# Recognition of TsaE by a helical minibinder

The target is the tRNA threonylcarbamoyladenosine biosynthesis protein TsaE from Pseudomonadota.

Target sequence: MPIEHQTLADEAATLALGASLAARLTGGGCVYLEGDLGAGKTTLVRGILRAMGHEGAVKSPTYTIVEPYELGDVHIYHFDLYRLADPEELELIGVRDYFGSGDLCLLEWPERGAGVAPPPDLIITLAVDGHGRKATLDWVGD

Starting binder: SRERRRRRKERRMKFMQDFIITKELLRELANEPLSKEEIKEIIEILEFLLDILQKQIDDIDDDEEDDRRRQKKFLKKLKKSFKDLKKEKLQ

Backbone model:
């Protein structure tokens, strides 16, 4: 699969990218969200969750590591792994319970969970690009 | 059951949150330029947090022994780091 590239002029564009991905993610899977602080990872997650029917705030779960969202029959788990010192700390939350068939996992800072976090189905990389952002989407094994 | 699974997840999340807060405070003790008064205050807070983490482990149901063992493993590592730092900072 060729890597997709997209220029994001503003926050609304990042939300729209998230919304455009939602239909392909309703079957579940694991999404890695890469990028520095402020690159728009949580905004992208907000776009995905809104398109799947979430009404409310979306904040990165920096201290709880995972935030569950139950949207109809779909279980979505938003992870922020930034504060992990050791990937094995994920076992404290019983990470295997989050990878059921049809569940969607959205991981910020996935490298902090290397070796324990599930392999990705989609890797999204966000970077600052002038006054906006750029995104690359890598559908792994497509 | 679904309710039992939900309560287990909530308990795990609470332990994880307190565990991460404790690690962040240990990092502050280790790395920040602190006065002797600040060092003593942080040590007292860390003792309180470690006691909270221990009480959470003690409250784990008998049929969840894997969770108890796992949380004990990580708490032991925190206690060792704290013990070493406390000795270093209070000499």
């Amino acid at each position: 699969m060729p890597i997709e590239h997209q220029t994001l002029a503003d926050e609304a564009a990042t939300l729209a990218l998230g919304a455009s991905l939602a239909a392909r993610l309703t079957g579940g899977g694991c999404v890695y969200l890469e990028g520095d602080l402020g690159a728009g990872k949580t905004t992208l997650v907000r776009g995905i969750l809104r398109a799947m029917g979430h009404e409310g705030a979306v904040k990165s779960p920096t201290y709880t590591i995972v935030e569950p969202y139950e949207l109809g029959d779909v279980h979505i788990y938003h992870f922020d792994l930034y504060r992990l010192a050791d990937p094995e700390e994920l076992e404290l939350i019983g990470v295997r319970d989050y990878f059921g068939s049809g569940d969607l996992c959205l991981l910020e800072w996935p490298e902090r969970g290397a070796g324990v976090a599930p392999p990705p189905d989609l890797i999204i990389t966000l970077a600052v690009d002038g006054h906006g952002r750029k995104a690359t989407l890598d559908w792994v094994g497509d | 059951s679904r309710e039992r699974r939900r309560r287990r997840k909530e308990r795990r999340m609470k332990f994880m949150q307190d565990f991460i807060i404790t690690k962040e405070l240990l990092r502050e003790l280790a790395n920040e330029p602190l006065s002797k008064e600040e060092i003593k205050e942080i040590i007292e807070i860390l003792e309180f947090l470690l006691d909270i983490l221990q009480k959470q482990i003690d409250d784990i149901d008998d049929d969840e022994e894997d969770d108890r063992r796992r949380q004990k493993k990580f708490l032991k590592k925190l206690k060792k780091s704290f013990k070493d730092l406390k000795k270093e900072k209070l000499q």

All structures and binding outcomes here are computational predictions, and none has been measured.

## The first helix, from middle to N-terminus

The opening step, F19Y in the binder's first helix, scores above the starting design. Both rings lie against target E89 and L92, but tyrosine adds a hydrogen bond to E89, probably helping by giving the carboxylate a partner without sacrificing packing. This design becomes the incumbent, the best so far, on which the next substitution is made.

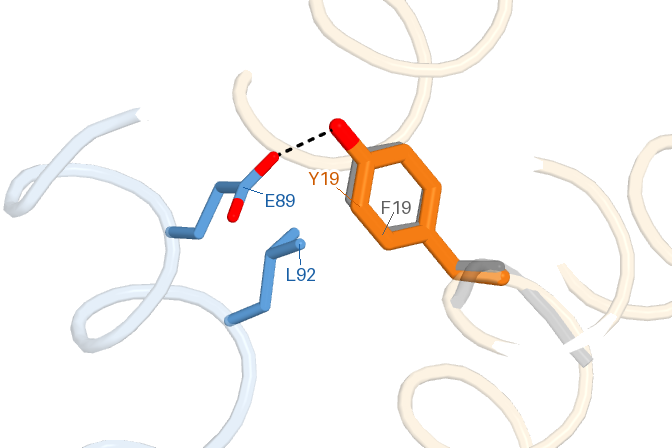
F19Y beside target E89 and L92, with the old side chain gray, the new one orange and target residues blue. The close-ups each come from a single predicted structure, whose polar contacts are dashed; the text goes by what most predictions agree on, which may be fewer bonds.

T22S, a turn further along, scores far below the incumbent. Neither side chain keeps a hold on TsaE. Elsewhere, binder I20 loses target Y63 and binder M13 gains target P68, but the contacts do not clearly explain so large a drop. Threonine stays.

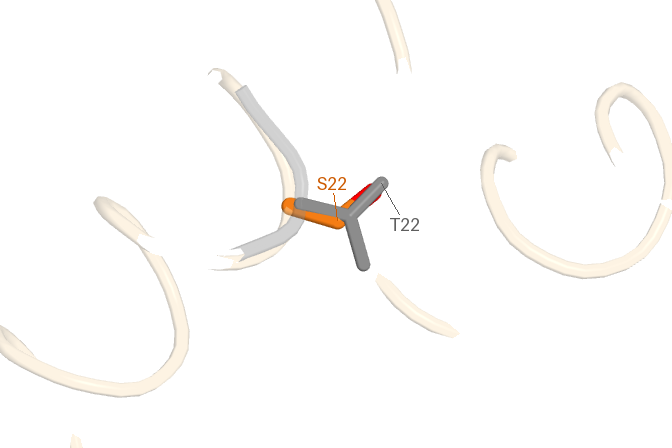
T22S, with the old binder laid onto the new pose and no target residue near enough to draw.

Nearer the N-terminus, K9Q scores above the incumbent and is carried forward. Lysine rests against target D97 and Y98, whereas the neutral glutamine keeps only Y98. The benefit may lie further along the helix, where binder M13 gains target T64 and P68, and binder Q17 reaches target Y63.

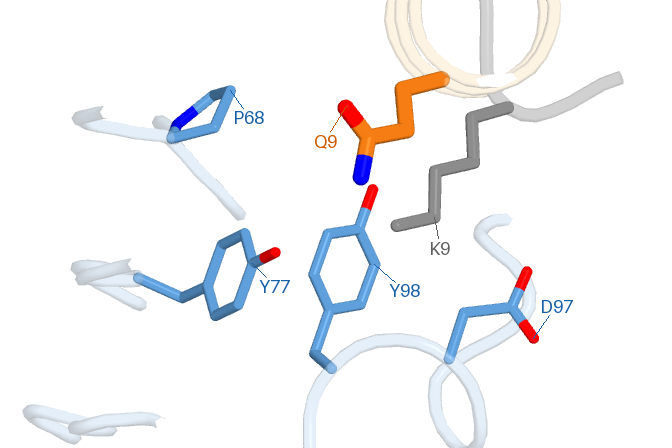
K9Q among target P68, Y77, D97 and Y98.

## The methionines and charged residues of the first helix

Together, M13I and M16F score below the incumbent. At position 13, isoleucine keeps target V66 and P68 but trades T64 and E67 for Y77. At 16, phenylalanine adds target V66 to methionine's partners I65, E89, L92 and I93. Binder Q17 and I20 both leave target Y63, which may outweigh new contacts near the binder's N-terminus. Both methionines remain.

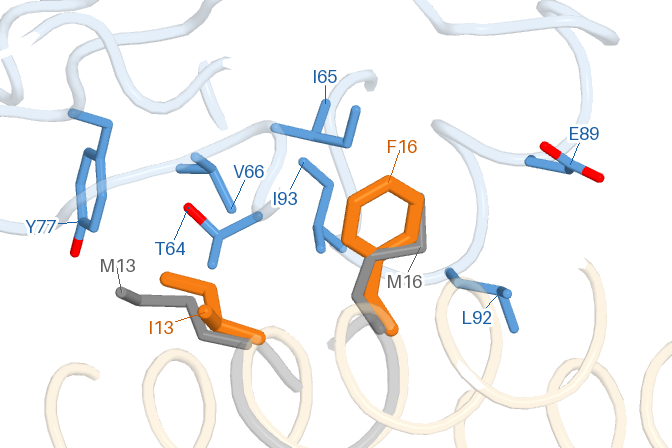
M13I and M16F near target I65, V66, Y77 and L92, with the old binder laid onto the new pose.

The next step pairs K23V with E24L and scores far below the incumbent. Binder K23 and E24 form salt bridges with target E89 and R83, respectively. Valine makes no lasting contact, while leucine leans on target Y63 and R83. Nonpolar packing seems a poor exchange for the paired charges, and neither substitution is kept.

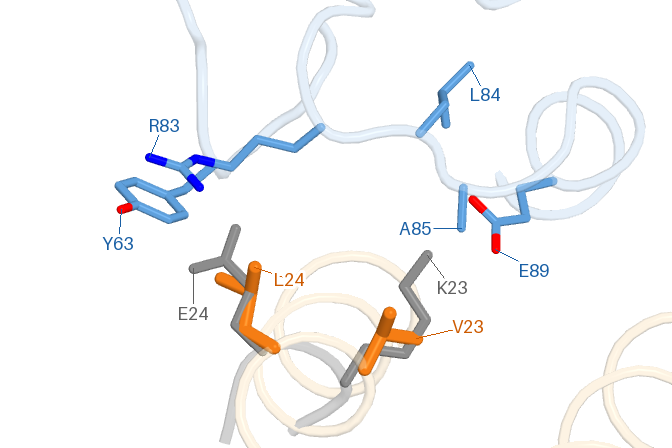
K23V and E24L beside target Y63, R83 and E89.

On its own, M16F scores far below the incumbent. The ring again adds target V66 to the existing contacts, but the binder shifts: its M13 loses target T64 and P68, and its Q17 loses target Y63. A rigid ring apparently cannot replace flexible methionine here without disturbing its neighbors. The milder result of the earlier pair suggests that M13I partly cushions this change.

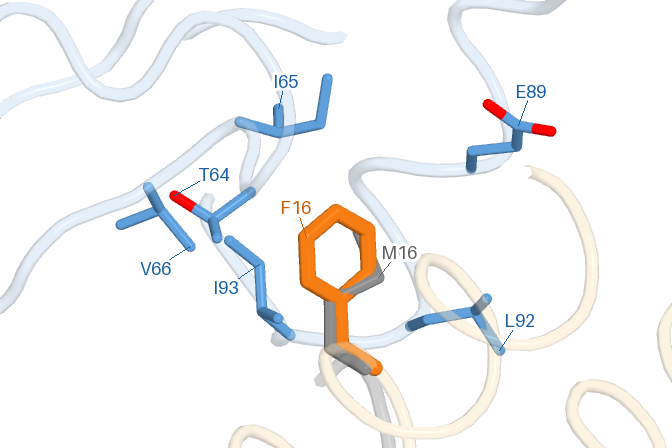
M16F near target I65, V66, E89, L92 and I93, with the old binder laid onto the new pose.

M13R scores about level with the incumbent and is not adopted. Arginine preserves the packing against target T64, V66 and P68, hydrogen-bonds to the V66 backbone and forms a salt bridge with E67. The cost of taking a charged group out of water may cancel these polar gains.

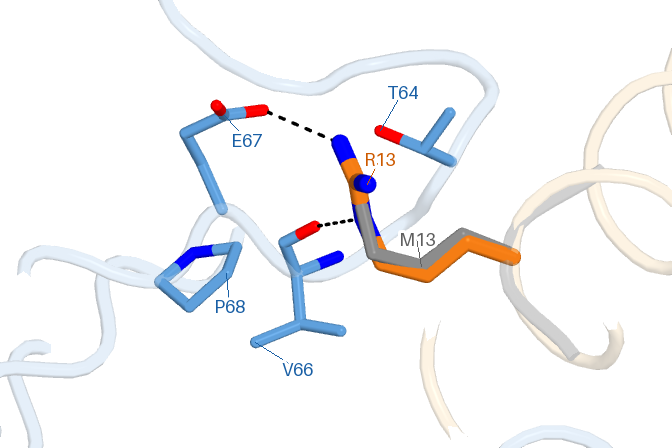
M13R against target T64, V66, E67 and P68.

Tried alone, E24L scores below the incumbent. The salt bridge to target R83 gives way to packing against target Y63, which seems to compensate only in part. Since the double substitution fares worse still, K23V probably carries a penalty of its own.

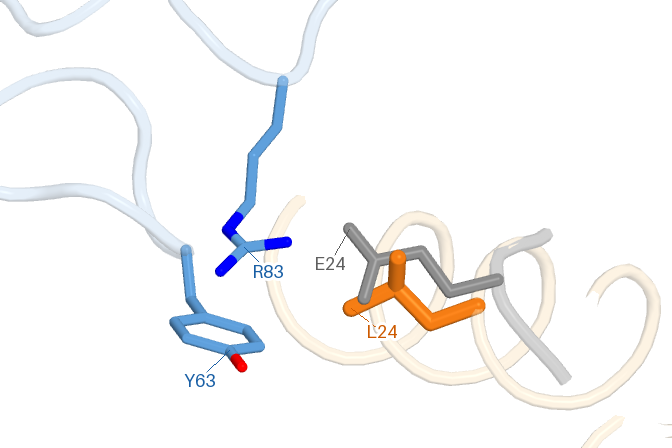
E24L beside target Y63 and R83.

Combining M16I and I20F gives a design that scores far below the incumbent. Isoleucine at 16 retains target I65, L92 and I93 but loses E89. Phenylalanine at 20 keeps target I65 while exchanging Y63 and R83 for L84 and E89. Binder Q17 and I21 also let go of target Y63, so releasing that ring is a plausible cause, though neither substitution can be blamed separately.

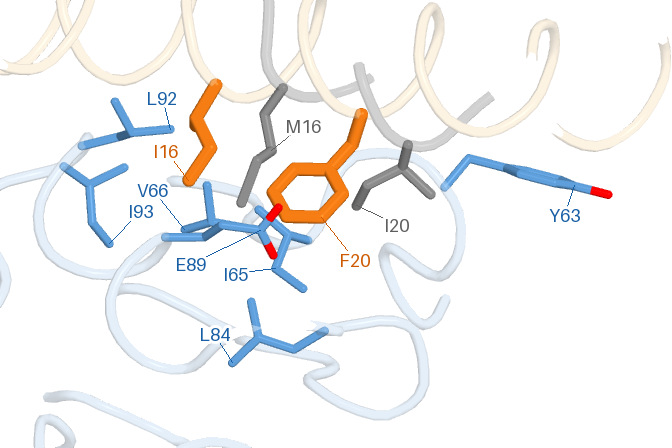
M16I and I20F among target Y63, I65, L84, E89, L92 and I93.

With E24G, the design scores far below the incumbent. Glycine gives up the salt bridge to target R83 and offers nothing in return, while binder Q9 and M13 lose target Y98 and T64, respectively. Leucine at least supplies packing and favors a helix, which may explain why glycine costs more.

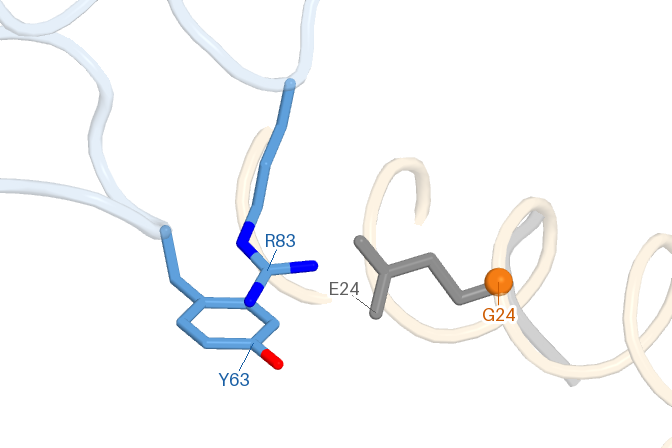
E24G near target Y63 and R83.

## Around the target's acidic helix

F74L, in the binder's third helix, scores far below the incumbent. Phenylalanine spans target E88, E89 and L92, but leucine reaches only L92. Binder F15 and M16 also lose target L92, and binder R12 loses target I93. The broad ring thus appears to support the seating of the first helix as well.

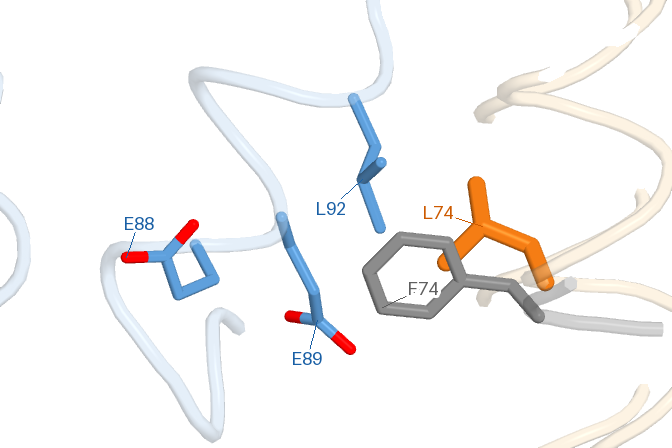
F74L against target E88, E89 and L92.

K23Q, together with I39V in the second helix, scores about the same as the incumbent, which stays in place. Glutamine turns the salt bridge to target E89 into a hydrogen bond, and position 39 has no stable contact before or after. A neutral polar partner for E89 seems adequate, at least in this pairing.

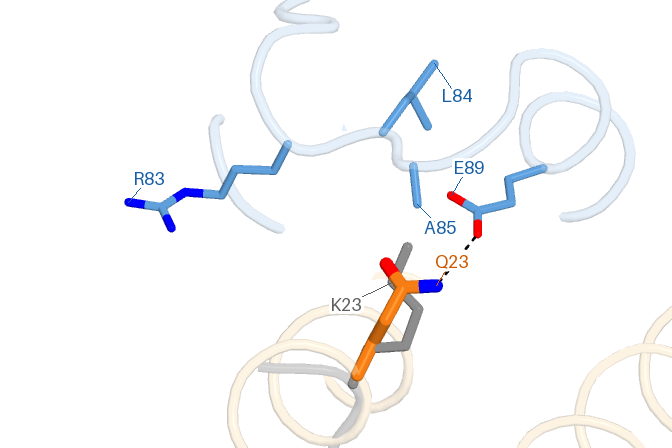
K23Q beside target R83, L84, A85 and E89.

In the third helix, R70G scores roughly even with the incumbent and is not retained. Arginine lies against target E91, whereas glycine only grazes E91 and target L92. Binder K73 gains a salt bridge to E91, so the arginine contact may be either minor or replaceable.

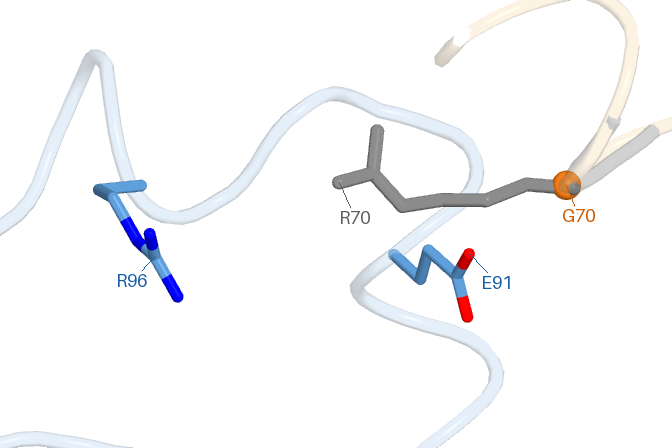
R70G near target E91 and R96.

R12L in the first helix and Q71F in the third jointly score far below the incumbent. Leucine keeps arginine's contact with target I93 but loses G94 and the salt bridge to D97. Position 71 touches target L92 with either side chain. The missing charge pair is a likely cause, although this step cannot separate the two substitutions.

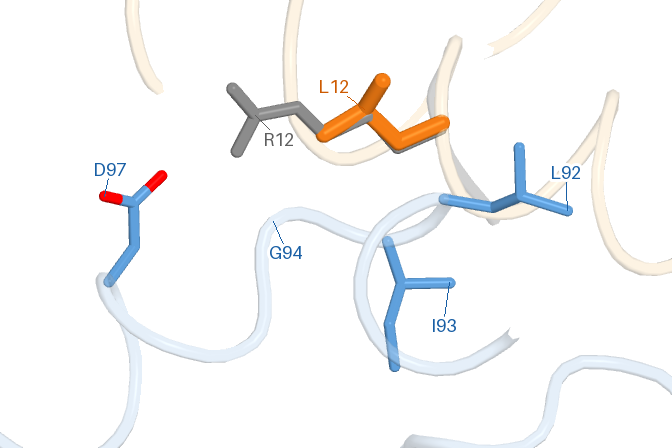
R12L among target L92, I93, G94 and D97.

## Along the target's Y63 loop and adjoining strand

Back in the first helix, I20V scores on a par with the incumbent. Valine is one carbon smaller yet still meets target Y63, I65 and R83, so either branched side chain seems to fill this site. Isoleucine stays.

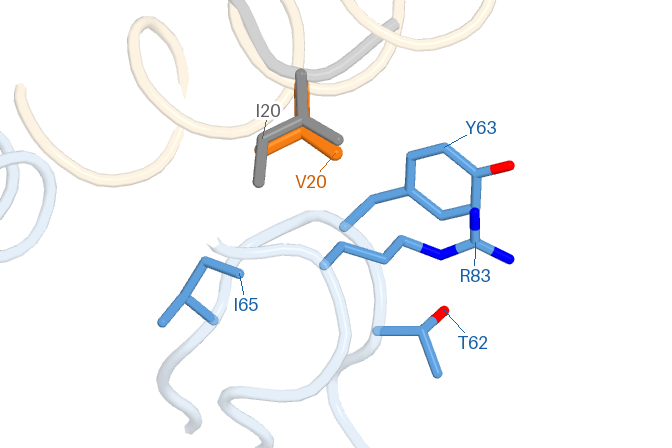
I20V beside target T62, Y63, I65 and R83.

M13A also scores about level and is not adopted. Of methionine's target partners T64, V66, E67 and P68, alanine keeps only T64. Extensive as it looks, methionine's packing along this strand apparently adds little to predicted binding.

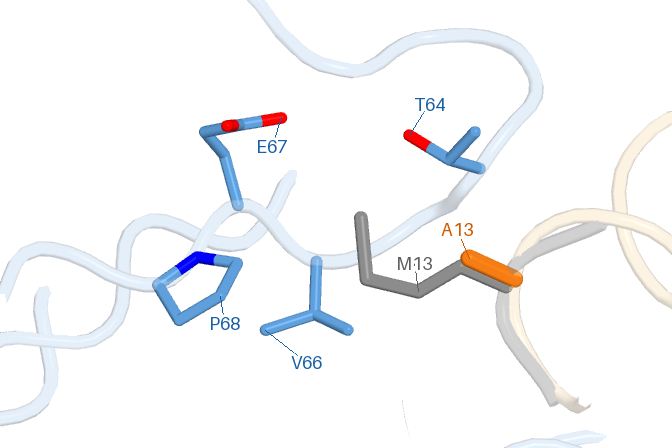
M13A facing target T64, V66, E67 and P68.

At the same position, M13F scores far below the incumbent. The ring keeps target V66 but leaves T64, E67 and P68 for Y77, I93 and Y98, while binder Q17 and I21 lose target Y63. Settling into that other patch may draw the helix away from the Y63 loop.

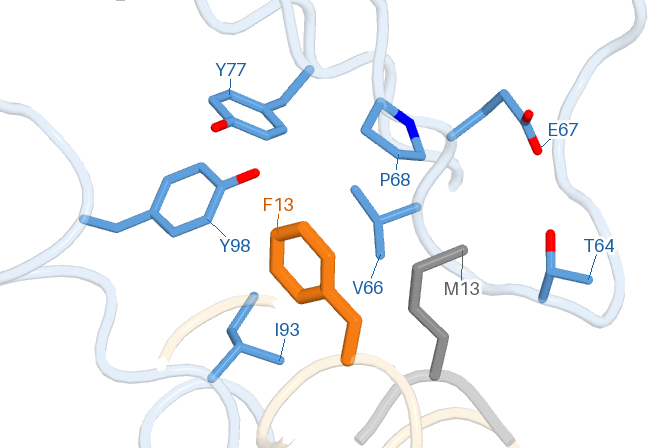
M13F among target V66, P68, Y77, I93 and Y98.

The next substitution, M13H, likewise scores far below the incumbent. Histidine touches target V66 and I93 and hydrogen-bonds to Y98, while binder Q9 loses Y98 and binder Q17 loses target Y63. Because long arginine and small alanine are both tolerated, the trouble appears to be the rigid shape of a ring more than size alone.

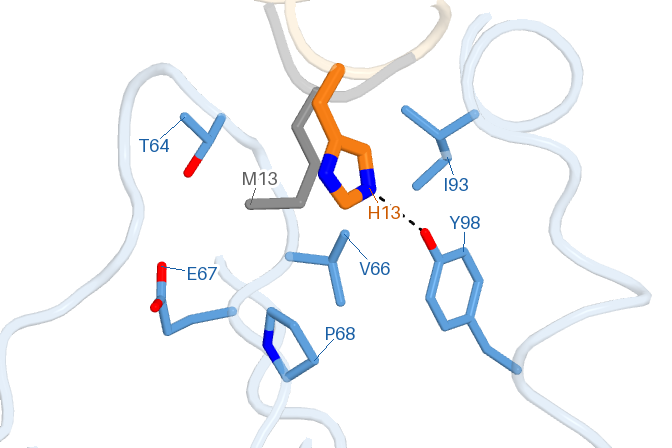
M13H among target V66, P68, I93 and Y98.

## Beside the target's R83 loop

K23R in the first helix, paired with I43V in the second, scores above the incumbent, and both are kept. Arginine preserves the salt bridge to target E89, packs against A85 and E89, and donates a hydrogen bond to the backbone of target R83. Binder R12 loses its contact with target G94. Position 43 has no persistent target contact in either form, so arginine's broad guanidinium group is the likelier source of the gain, though it is not tested alone.

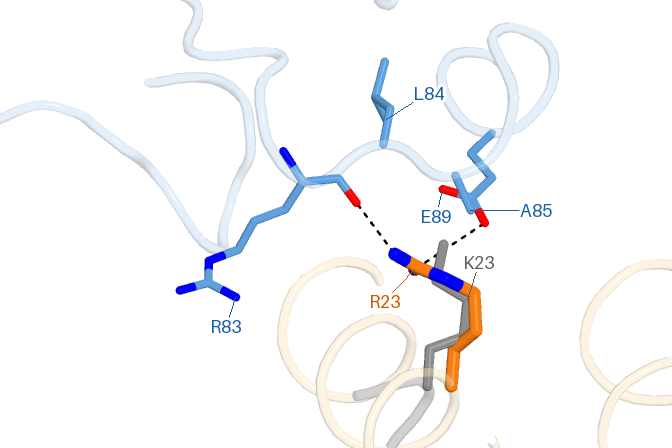
K23R beside target R83, L84, A85 and E89.

## The whole interface

The best design carries K9Q, F19Y, K23R and I43V. It scores far above the starting binder, and its interface is predicted with confidence.

Final binder: SRERRRRRQERRMKFMQDYIITRELLRELANEPLSKEEIKEIVEILEFLLDILQKQIDDIDDDEEDDRRRQKKFLKKLKKSFKDLKKEKLQ

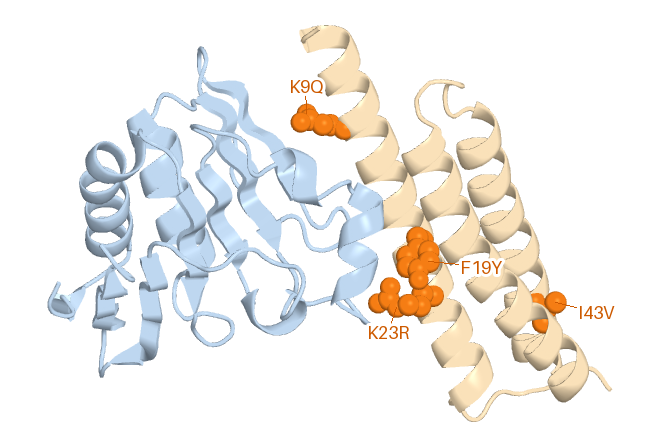
The final complex, with the target pale blue, the binder pale orange and side chains that differ from the start as orange spheres.

The predictions favor a binder that covers target I65, L92 and I93 with nonpolar side chains and supplies partners for the surrounding charges. On the binder, that means flexible methionine at 16, a branched aliphatic residue at 20 and phenylalanine at 74. Tyrosine at 19 and a hydrogen-bond donor at 23, probably best arginine, serve target E89. Glutamate at 24 pairs with target R83, and arginine at 12 with target D97, while glutamine is preferred to lysine at 9.

Binder positions 13 and 70 tolerate much smaller side chains, yet T22 is best left alone despite having no stable contact. The predictions disfavor rings at 13 or 16, leucine at 74, and nonpolar replacements for the charged residues that face the target from the first helix. They also tend to penalize changes that pull binder residues 17, 20 and 21 off target Y63, even when new contacts form elsewhere.